Side-chain recognition between a helical minibinder and a bacterial pyrophosphokinase

The target, bacterial 2-amino-4-hydroxy-6-hydroxymethyldihydropteridine pyrophosphokinase: MPLAIVALGANLGDTKRTLRRAALTMRAMAGGRFAAASLWRSEPVDCPPGSPSFLNSAVAFRTRLGPEALLLELQCLEAVAGRTRGEANAPRTLDLDLIDYQHMVLRTDFLTLPHPRAATRAFVLAPLVELDPDLVLPGAAGSVSALLQSTDKSGLSRVGSLT

The starting minibinder, 88 residues long: METREEEIERLAERLLEKYEKLTGITLEKLKESEEGFFAMALIRVLMDEDPVEAYKELHELVKKYPPEFVRHMALALKQVLKEEEEEQ

The predicted pose of the binder on its target:
């Protein structure tokens, strides 16, 4: 069964509850070997003034779904959490990103694998290091642990457990 | 004011309209097909306050369909959700 890695983020409403509900849903759908990182708080960057901080995490699990089907289910989880959105650049209720799917390299109008910006974001890398510090995404310059060491981590802190 | 059931039907029809544009299959045929059943199930997941059981049903349905079908539904859903955000 393919291994999927999904990043989670939220900054609107009860963000811990939002992330935990999403993780529990993905755990219930997993084909096996579900693992979850900690909750990480990050300060907003390039956001409107007064934007709330983000909570971020990641999960890994085995799945029988293809990457398109998995992404559809992730879109459904996002939509349920943020059913009403009023403005561009508003804080997100839930953001789910498919980071990796069995080390596949894919570029379509619907899906890019691995996620194109995962390797440059401390709030993505820190949870990934917790899941597997030796993880090397396709085309990356090094492991997620090595990448995190070279990334600005200011404003990032572990604040609890996802599950 | 729109009821929850009216909202489900409206969103499912909009989803099938987008799917019609992507595939060329007429809305009339889609409403009486597996695509119509899938669209209703998908929207019920989106509208459920506690969707765990609805999500399990969708998860089993998604496994039965070709990747191209699932991709077209996902693209159609993305368009519907974008339009809902713009209509306030």
């Amino acid at each position: 069964m393919p291994l999927a890695i999904v990043a989670l983020g939220a900054n609107l409403g009860d963000t811990k509850r939002t992330l935990r509900r999403a993780a529990l849903t993905m755990r219930a759908m997993a084909g096996g070997r579900f693992a979850a990182a900690s909750l990480w708080r990050s300060e907003p960057v390039d956001c409107p003034p007064g934007s709330p901080s983000f909570l971020n995490s990641a999960v890994a699990f085995r799945t029988r779904l293809g990457p398109e089907a998995l992404l559809l289910e992730l879109q459904c989880l996002e939509a349920v959490a943020g059913r009403t959105r009023g403005e561009a650049n508003a804080p997100r209720t839930l953001d789910l990103d498919l980071i990796d799917y069995q080390h596949m390299v894919l570029r379509t109008d619907f899906l890019t694998l691995p996620h194109p910006r995962a390797a440059t974001r401390a709030f993505v890398l820190a949870p990934l290091v917790e899941l597997d510090p030796d993880l090397v995404l396709p085309g990356a310059a090094g492991s997620v642990s090595a990448l995190l060491q070279s990334t600005d981590k200011s404003g990032l802190s572990r604040v609890g457990s996802l599950t | 004011m729109e009821t929850r059931e009216e909202e489900i039907e409206r969103l499912a029809e909009r989803l099938l309209e987008k799917y019609e544009k992507l595939t060329g299959i007429t809305l009339e045929k889609l409403k009486e097909s597996e695509e119509g059943f899938f669209a209703m199930a998908l929207i019920r997941v989106l509208m459920d306050e506690d969707p765990v059981e609805a999500y399990k049903e969708l998860h089993e349905l998604v496994k039965k369909y070709p990747p191209e079908f699932v991709r077209h539904m996902a693209l159609a859903l993305k368009q519907v959700l974008k339009e809902e955000e713009e209509e306030q």

The site centered on a helical stretch of the target running from E68 to V80, where A69, L72, C76, L77, A79 and V80 offered a largely nonpolar surface, broken by the carboxylates of E68 and E73. Target T25 and M29 adjoined it from another helix, and loops supplied L65, R83, R92, D109 and F110 around the edges. The starting binder met this surface with its third, fourth and fifth helices.

All complex structures, and the binding effects judged from them, were computed rather than measured. Each design carried one mutation and was compared with the template, meaning the best design up to that point, initially the starting sequence.

1. The mutation R71->T, in the binder's fifth helix, left predicted affinity essentially unchanged. The arginine had lain against target F110, and threonine kept that contact while also touching target E68. A long, positively charged side chain therefore seemed unnecessary for covering this aromatic ring. The starting design remained the template.

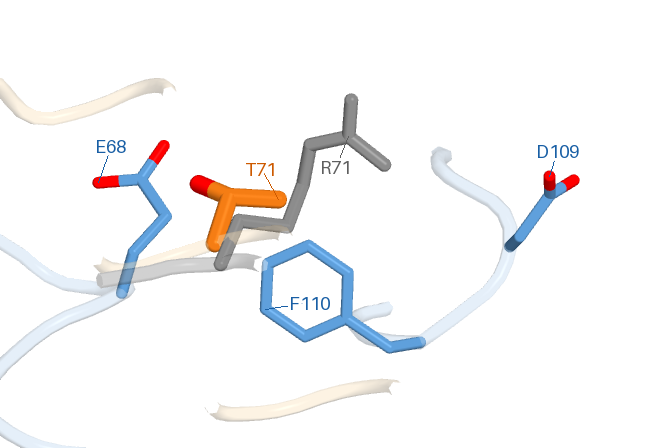
Binder R71->T beside target E68, D109 and F110, with the old side chain in gray, the new one in orange and target residues in blue. Only one of the repeated predictions is pictured each time, with dashes for its possible hydrogen bonds; a bond that most other predictions lack is treated as absent in the text.

2. With H59->L in the fourth helix, predicted affinity was lower, and the binder could no longer be placed reliably on the target. The histidine had rested against target M29, L65 and E73 and formed a hydrogen bond to E73. An imidazole ring can serve both nonpolar neighbors and a carboxylate, whereas leucine has no polar group. Losing that dual character probably explained the result, and H59 was retained.

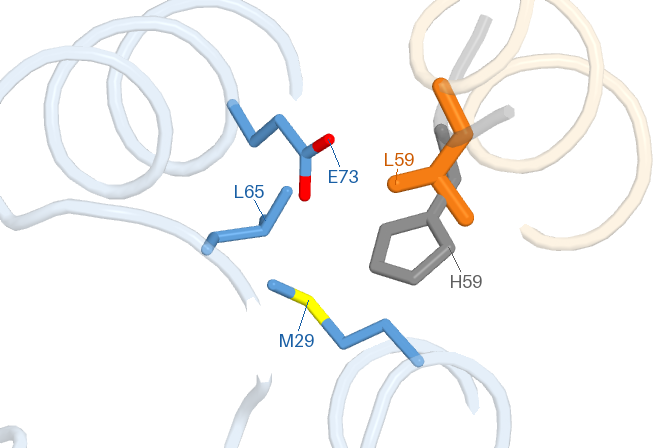
Binder H59->L with target M29, L65 and E73.

3. F38->Y, in the third helix, was predicted to diminish binding. The phenylalanine had made a nonpolar contact with target L72, but the tyrosine design yielded no dependable bound structure. The two residues differ only by a hydroxyl group, which may have lacked room or a hydrogen-bonding partner in these surroundings. The template kept F38.

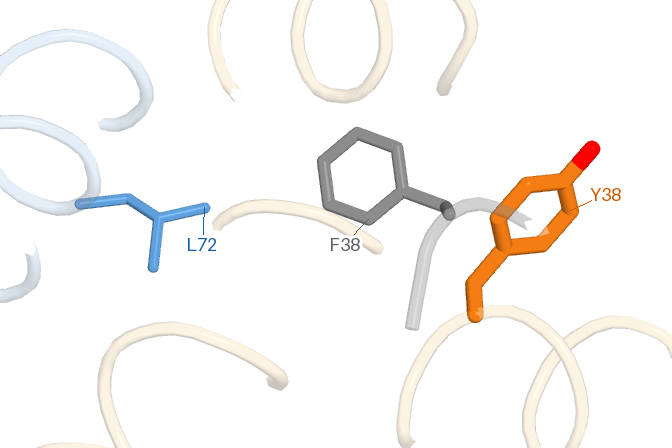
Binder F38->Y with target L72.

4. Introducing V62->R in the fourth helix made the design less likely to bind, by the model. Valine had sat against the small side chain of target A69, and with arginine the position of the binder became uncertain. Although target E73 was nearby as a possible partner, a long, charged residue was presumably hard to accommodate where two small aliphatic groups had met. The mutation was dropped.

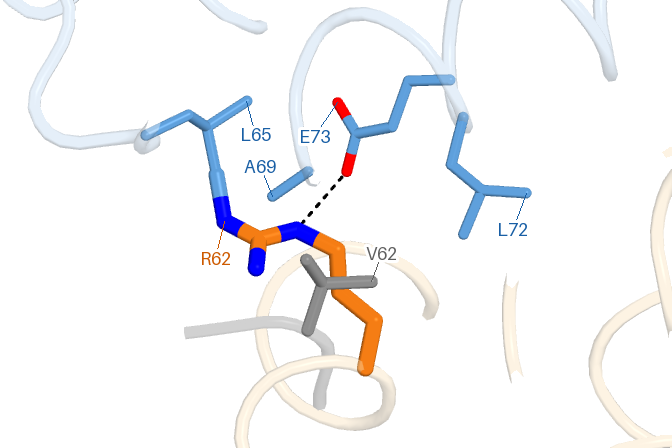
Binder V62->R among target L65, A69, L72 and E73.

5. At the binder's C-terminus, Q88->H was computed to be neutral. Neither glutamine nor histidine maintained contact with the target, so the exchange had little opportunity to affect the interface. The template was unchanged.

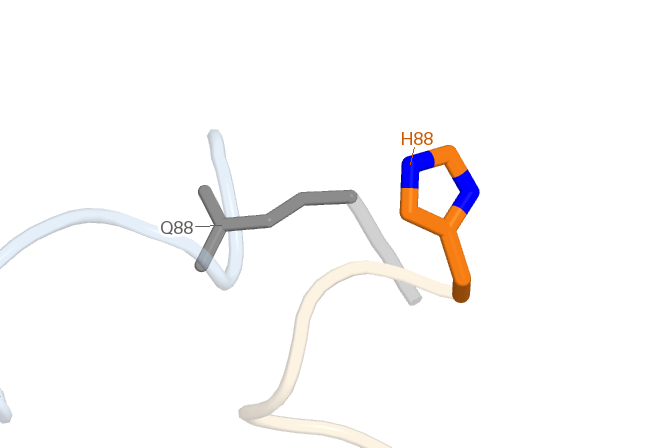
Binder Q88->H, with the old binder laid onto the new pose and no target residue close enough to be drawn.

6. Predicted affinity decreased with V70->E in the fifth helix. Like V62, this valine had contacted target A69, and the mutant again had no well-defined binding mode. Glutamate would have brought a negative charge to a nonpolar patch, close to the like charge of target E68. Both the cost of removing water from the carboxylate and electrostatic repulsion were plausible causes. V70 stayed.

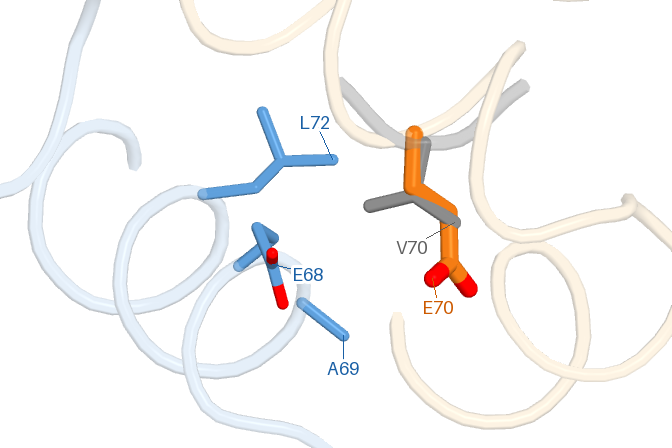
Binder V70->E near target E68, A69 and L72.

7. The third-helix mutation L42->S was computed to be unfavorable. Leucine had spanned target L72 and C76, while the serine design could not be docked with any certainty. A short, polar side chain would have covered less of this hydrophobic surface and might also have loosened the packing between the binder's own helices. The starting sequence continued as the template.

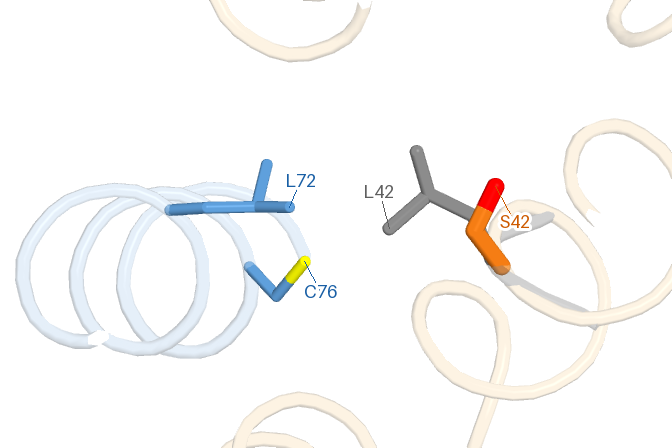
Binder L42->S with target L72 and C76, the variant laid onto the earlier design's pose.

8. Y55->I, in the fourth helix, was predicted to boost binding greatly. Tyrosine had touched target T25, M29, E73, C76 and L77, of which isoleucine kept the hydrophobic M29, C76 and L77. New contacts appeared in the fifth helix, between binder V70 and target E68 and between binder L75 and target D109. The pattern suggested that a compact aliphatic group suited this patch better than a bulky phenol and let the whole binder settle more closely, even though the residue itself touched fewer neighbors. This design became the template.

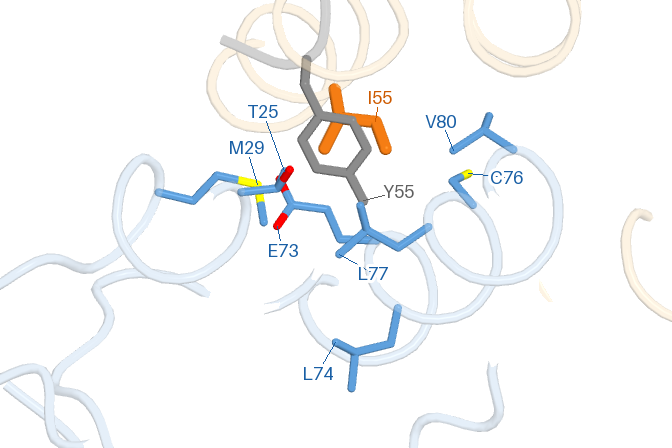
Binder Y55->I among target T25, M29, E73, C76, L77 and V80.

9. When H59->T was made on the I55 template, predicted affinity decreased. Threonine still hydrogen-bonded to target E73, with a backbone hydrogen bond as well, and binder L58 gained a contact with the same glutamate. However, the histidine's packing against target M29 and L65 disappeared, as did the contacts of binder I55 with target C76 and binder V62 with target L65. Taken with design 2, this implied that neither nonpolar bulk nor hydrogen bonding sufficed alone at position 59. Histidine, which offered both, was kept.

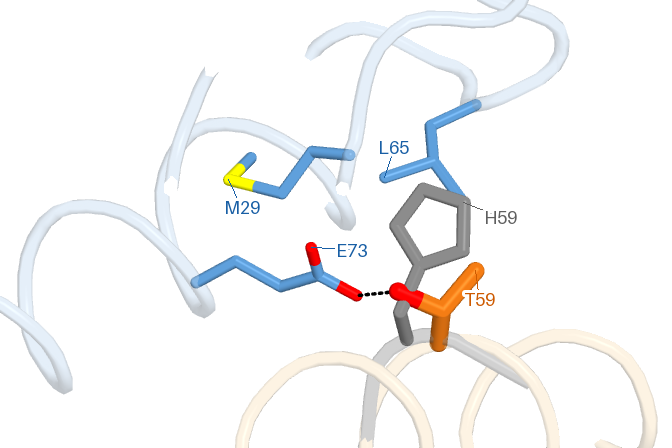
Binder H59->T with target M29, L65 and E73.

10. For L77->V in the binder's fifth helix, predicted affinity was much lower. In the template, this leucine had only grazed target L72, Q75 and C76. Valine made a definite contact with target L72, and binder Q88 came to rest against target N89, so the contacts did not explain the large loss. One possibility was that valine, which is shorter and less suited to helices, disturbed the binder's internal packing. The mutation was not carried forward.

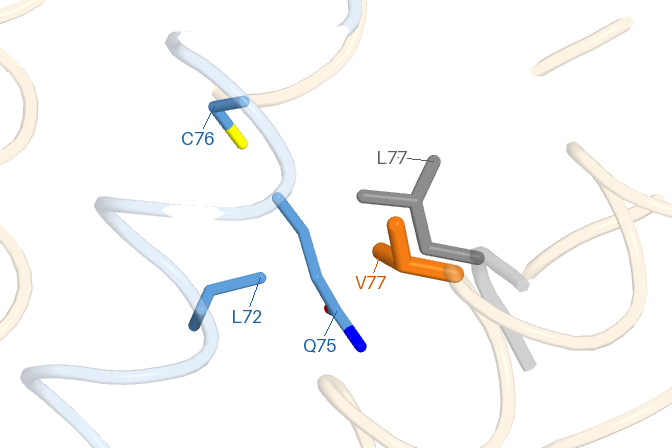
Binder L77->V with target L72, Q75 and C76.

11. K63->Q, in the fourth helix, had no appreciable effect on predicted binding. Lysine and glutamine both lay against target L65. The contact probably depended on the methylene groups that the two side chains share, with little contribution from the terminal charge. The template retained K63.

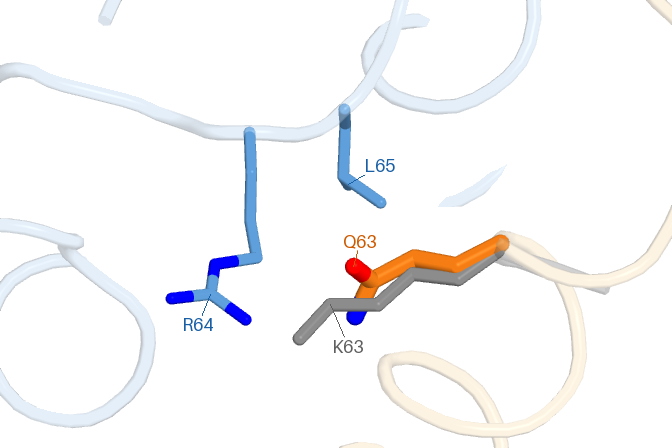
Binder K63->Q beside target R64 and L65.

12. With A74->G in the fifth helix, predicted affinity increased. Alanine had pressed against target L72 and F110, whereas glycine only brushed those residues and target Q75. Meanwhile, binder P67, earlier in the same helix, gained a contact with target E68. Glycine usually costs helix stability, but removing the methyl group may have let this helix lie more comfortably over the target's bulky side chains. The design, now carrying I55 and G74, became the template.

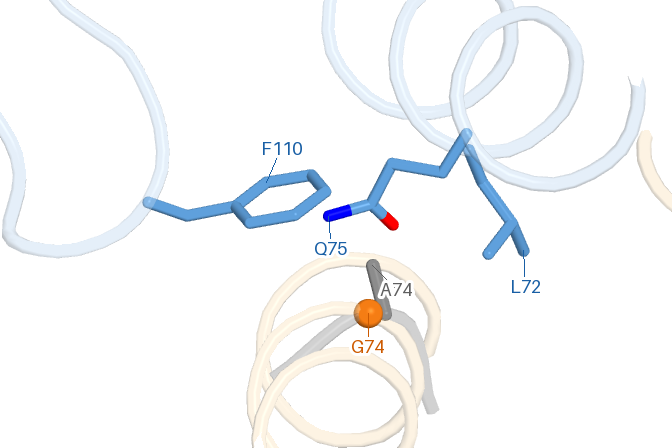
Binder A74->G with target L72, Q75 and F110.

13. The loop mutation E49->D was computed to be neither favorable nor unfavorable. Glutamate had made glancing contact with target R83 and R85, and the shorter aspartate reached only R85, just as lightly. Despite the complementary charges, neither residue formed a steady salt bridge, which probably accounted for the indifference to chain length. E49 remained.

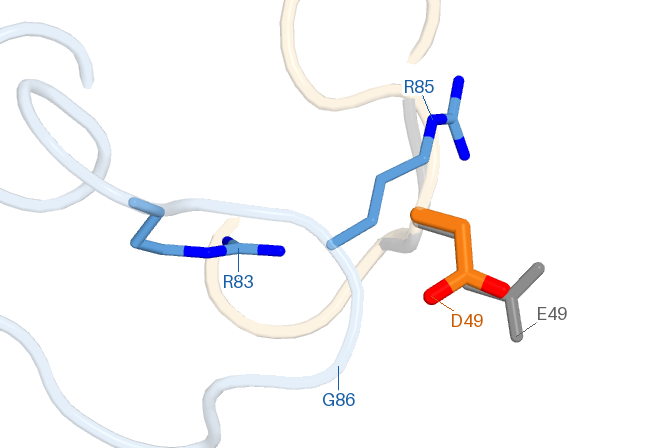
Binder E49->D near target R83, R85 and G86.

14. After L46->I in the third helix, the design was about as likely to bind, by the model, as the template. Leucine had contacted target C76 and made a backbone hydrogen bond with target R83. Isoleucine lost both interactions and leaned on target A79 instead. This part of the surface apparently accepted either branching pattern, with one nonpolar contact standing in for another. The mutation was not adopted.

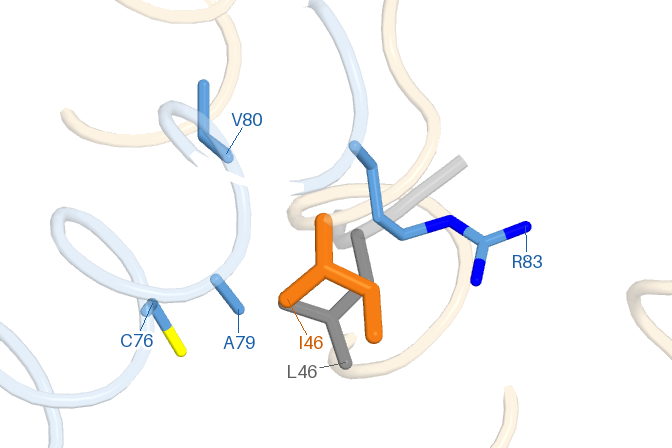
Binder L46->I among target C76, A79, V80 and R83.

15. Predicted affinity held level with L22->I. The position lay in the binder's first helix, and neither side chain engaged the target. A conservative exchange away from the interface gave no reason to alter the template.

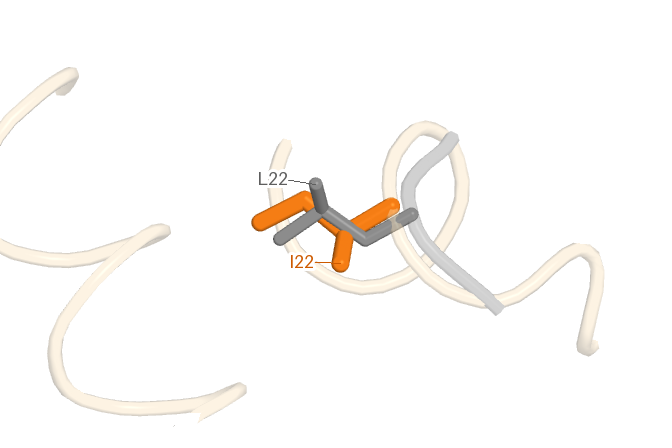
Binder L22->I, with no target residue close enough to be drawn.

16. M47->V, in the third helix, was predicted to leave binding much as it was. Methionine had only skimmed target R83, while the valine design formed a backbone hydrogen bond to that residue. Elsewhere, binder V62 lost its contact with target L65. The gain and the loss may have offset each other, or both may have been minor. M47 was kept.

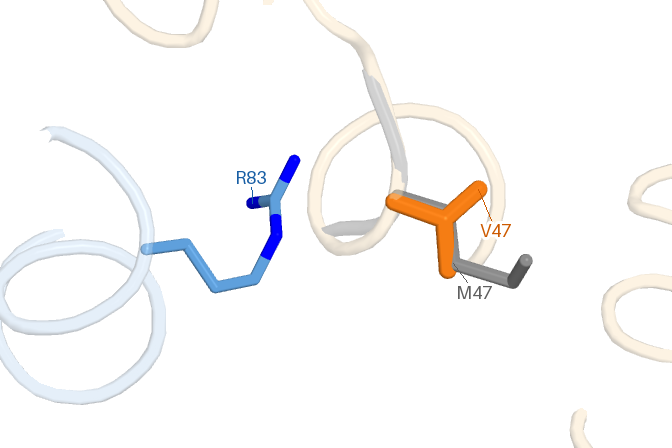
Binder M47->V with target R83.

17. F38->Y was made again, this time alongside I55 and G74, and was computed to be unfavorable. The tyrosine did not sustain the phenylalanine's contact with target L72. Binder R71 gained a salt bridge to target E68, but binder I55, K56 and P67 lost their respective contacts with target E73, M29 and E68. The added hydroxyl thus appeared to shift the binder across much of the site. The agreement with design 3 supported a preference for the purely nonpolar ring, and F38 stayed.

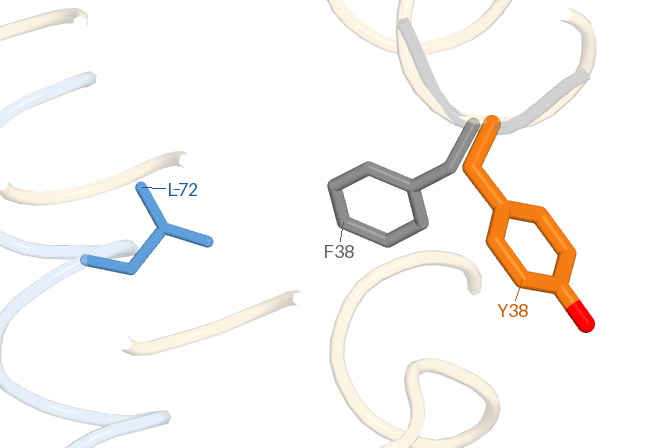
Binder F38->Y on the I55 and G74 template, with target L72.

18. Repeating K63->Q on the current template produced no meaningful change in predicted affinity. Both side chains again rested on target L65, as in design 11, reinforcing the inference that the positive charge mattered little. The template stood.

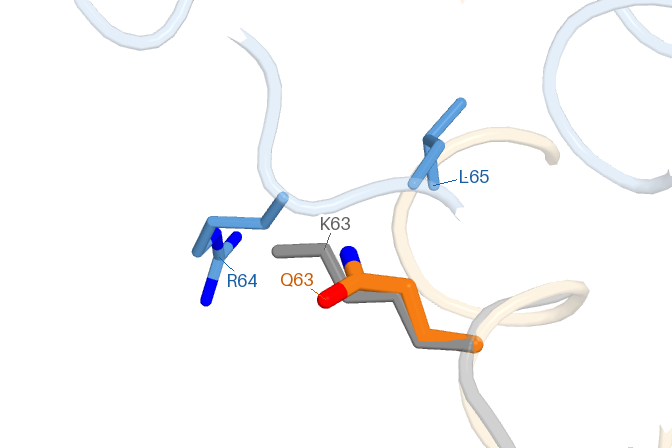
Binder K63->Q on the I55 and G74 template, beside target R64 and L65.

The best design overall was design 12, which combined Y55->I and A74->G. Its complex was modelled with confidence, and its predicted affinity was much higher than that of the starting binder.

Its sequence was: METREEEIERLAERLLEKYEKLTGITLEKLKESEEGFFAMALIRVLMDEDPVEAIKELHELVKKYPPEFVRHMGLALKQVLKEEEEEQ

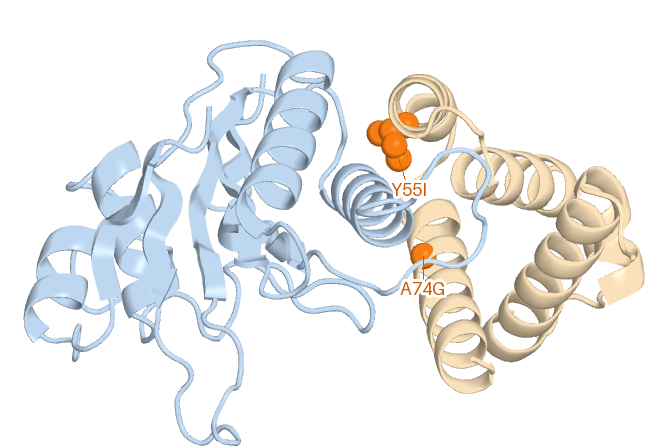
The whole final complex, with the target in pale blue, the binder in pale orange and the side chains that differ from the start as orange spheres.

The predictions favored a close, mainly nonpolar fit along the target's central helix. On the binder, this meant a compact aliphatic residue, I55, against target M29, C76 and L77, and small hydrophobic residues, V62 and V70, over target A69. Target L72 was best met by the unsubstituted ring of binder F38, with glycine at binder position 74 apparently leaving room for it and target F110. The main polar requirement appeared to be binder H59, which hydrogen-bonded to target E73 while covering target M29 and L65. Leucine was preferred at binder positions 42 and 77, although neither was a prominent contact in the final complex, so their role may have been partly structural.

The edges were more permissive, with binder positions 46, 47, 49, 63 and 71 each tolerating the substitution tried. The changes to avoid, according to the predictions, were a charge opposite target A69, a tyrosine at binder position 38 or 55, a shorter side chain at 42 or 77, and a replacement for H59 that supplied only packing or only hydrogen bonding.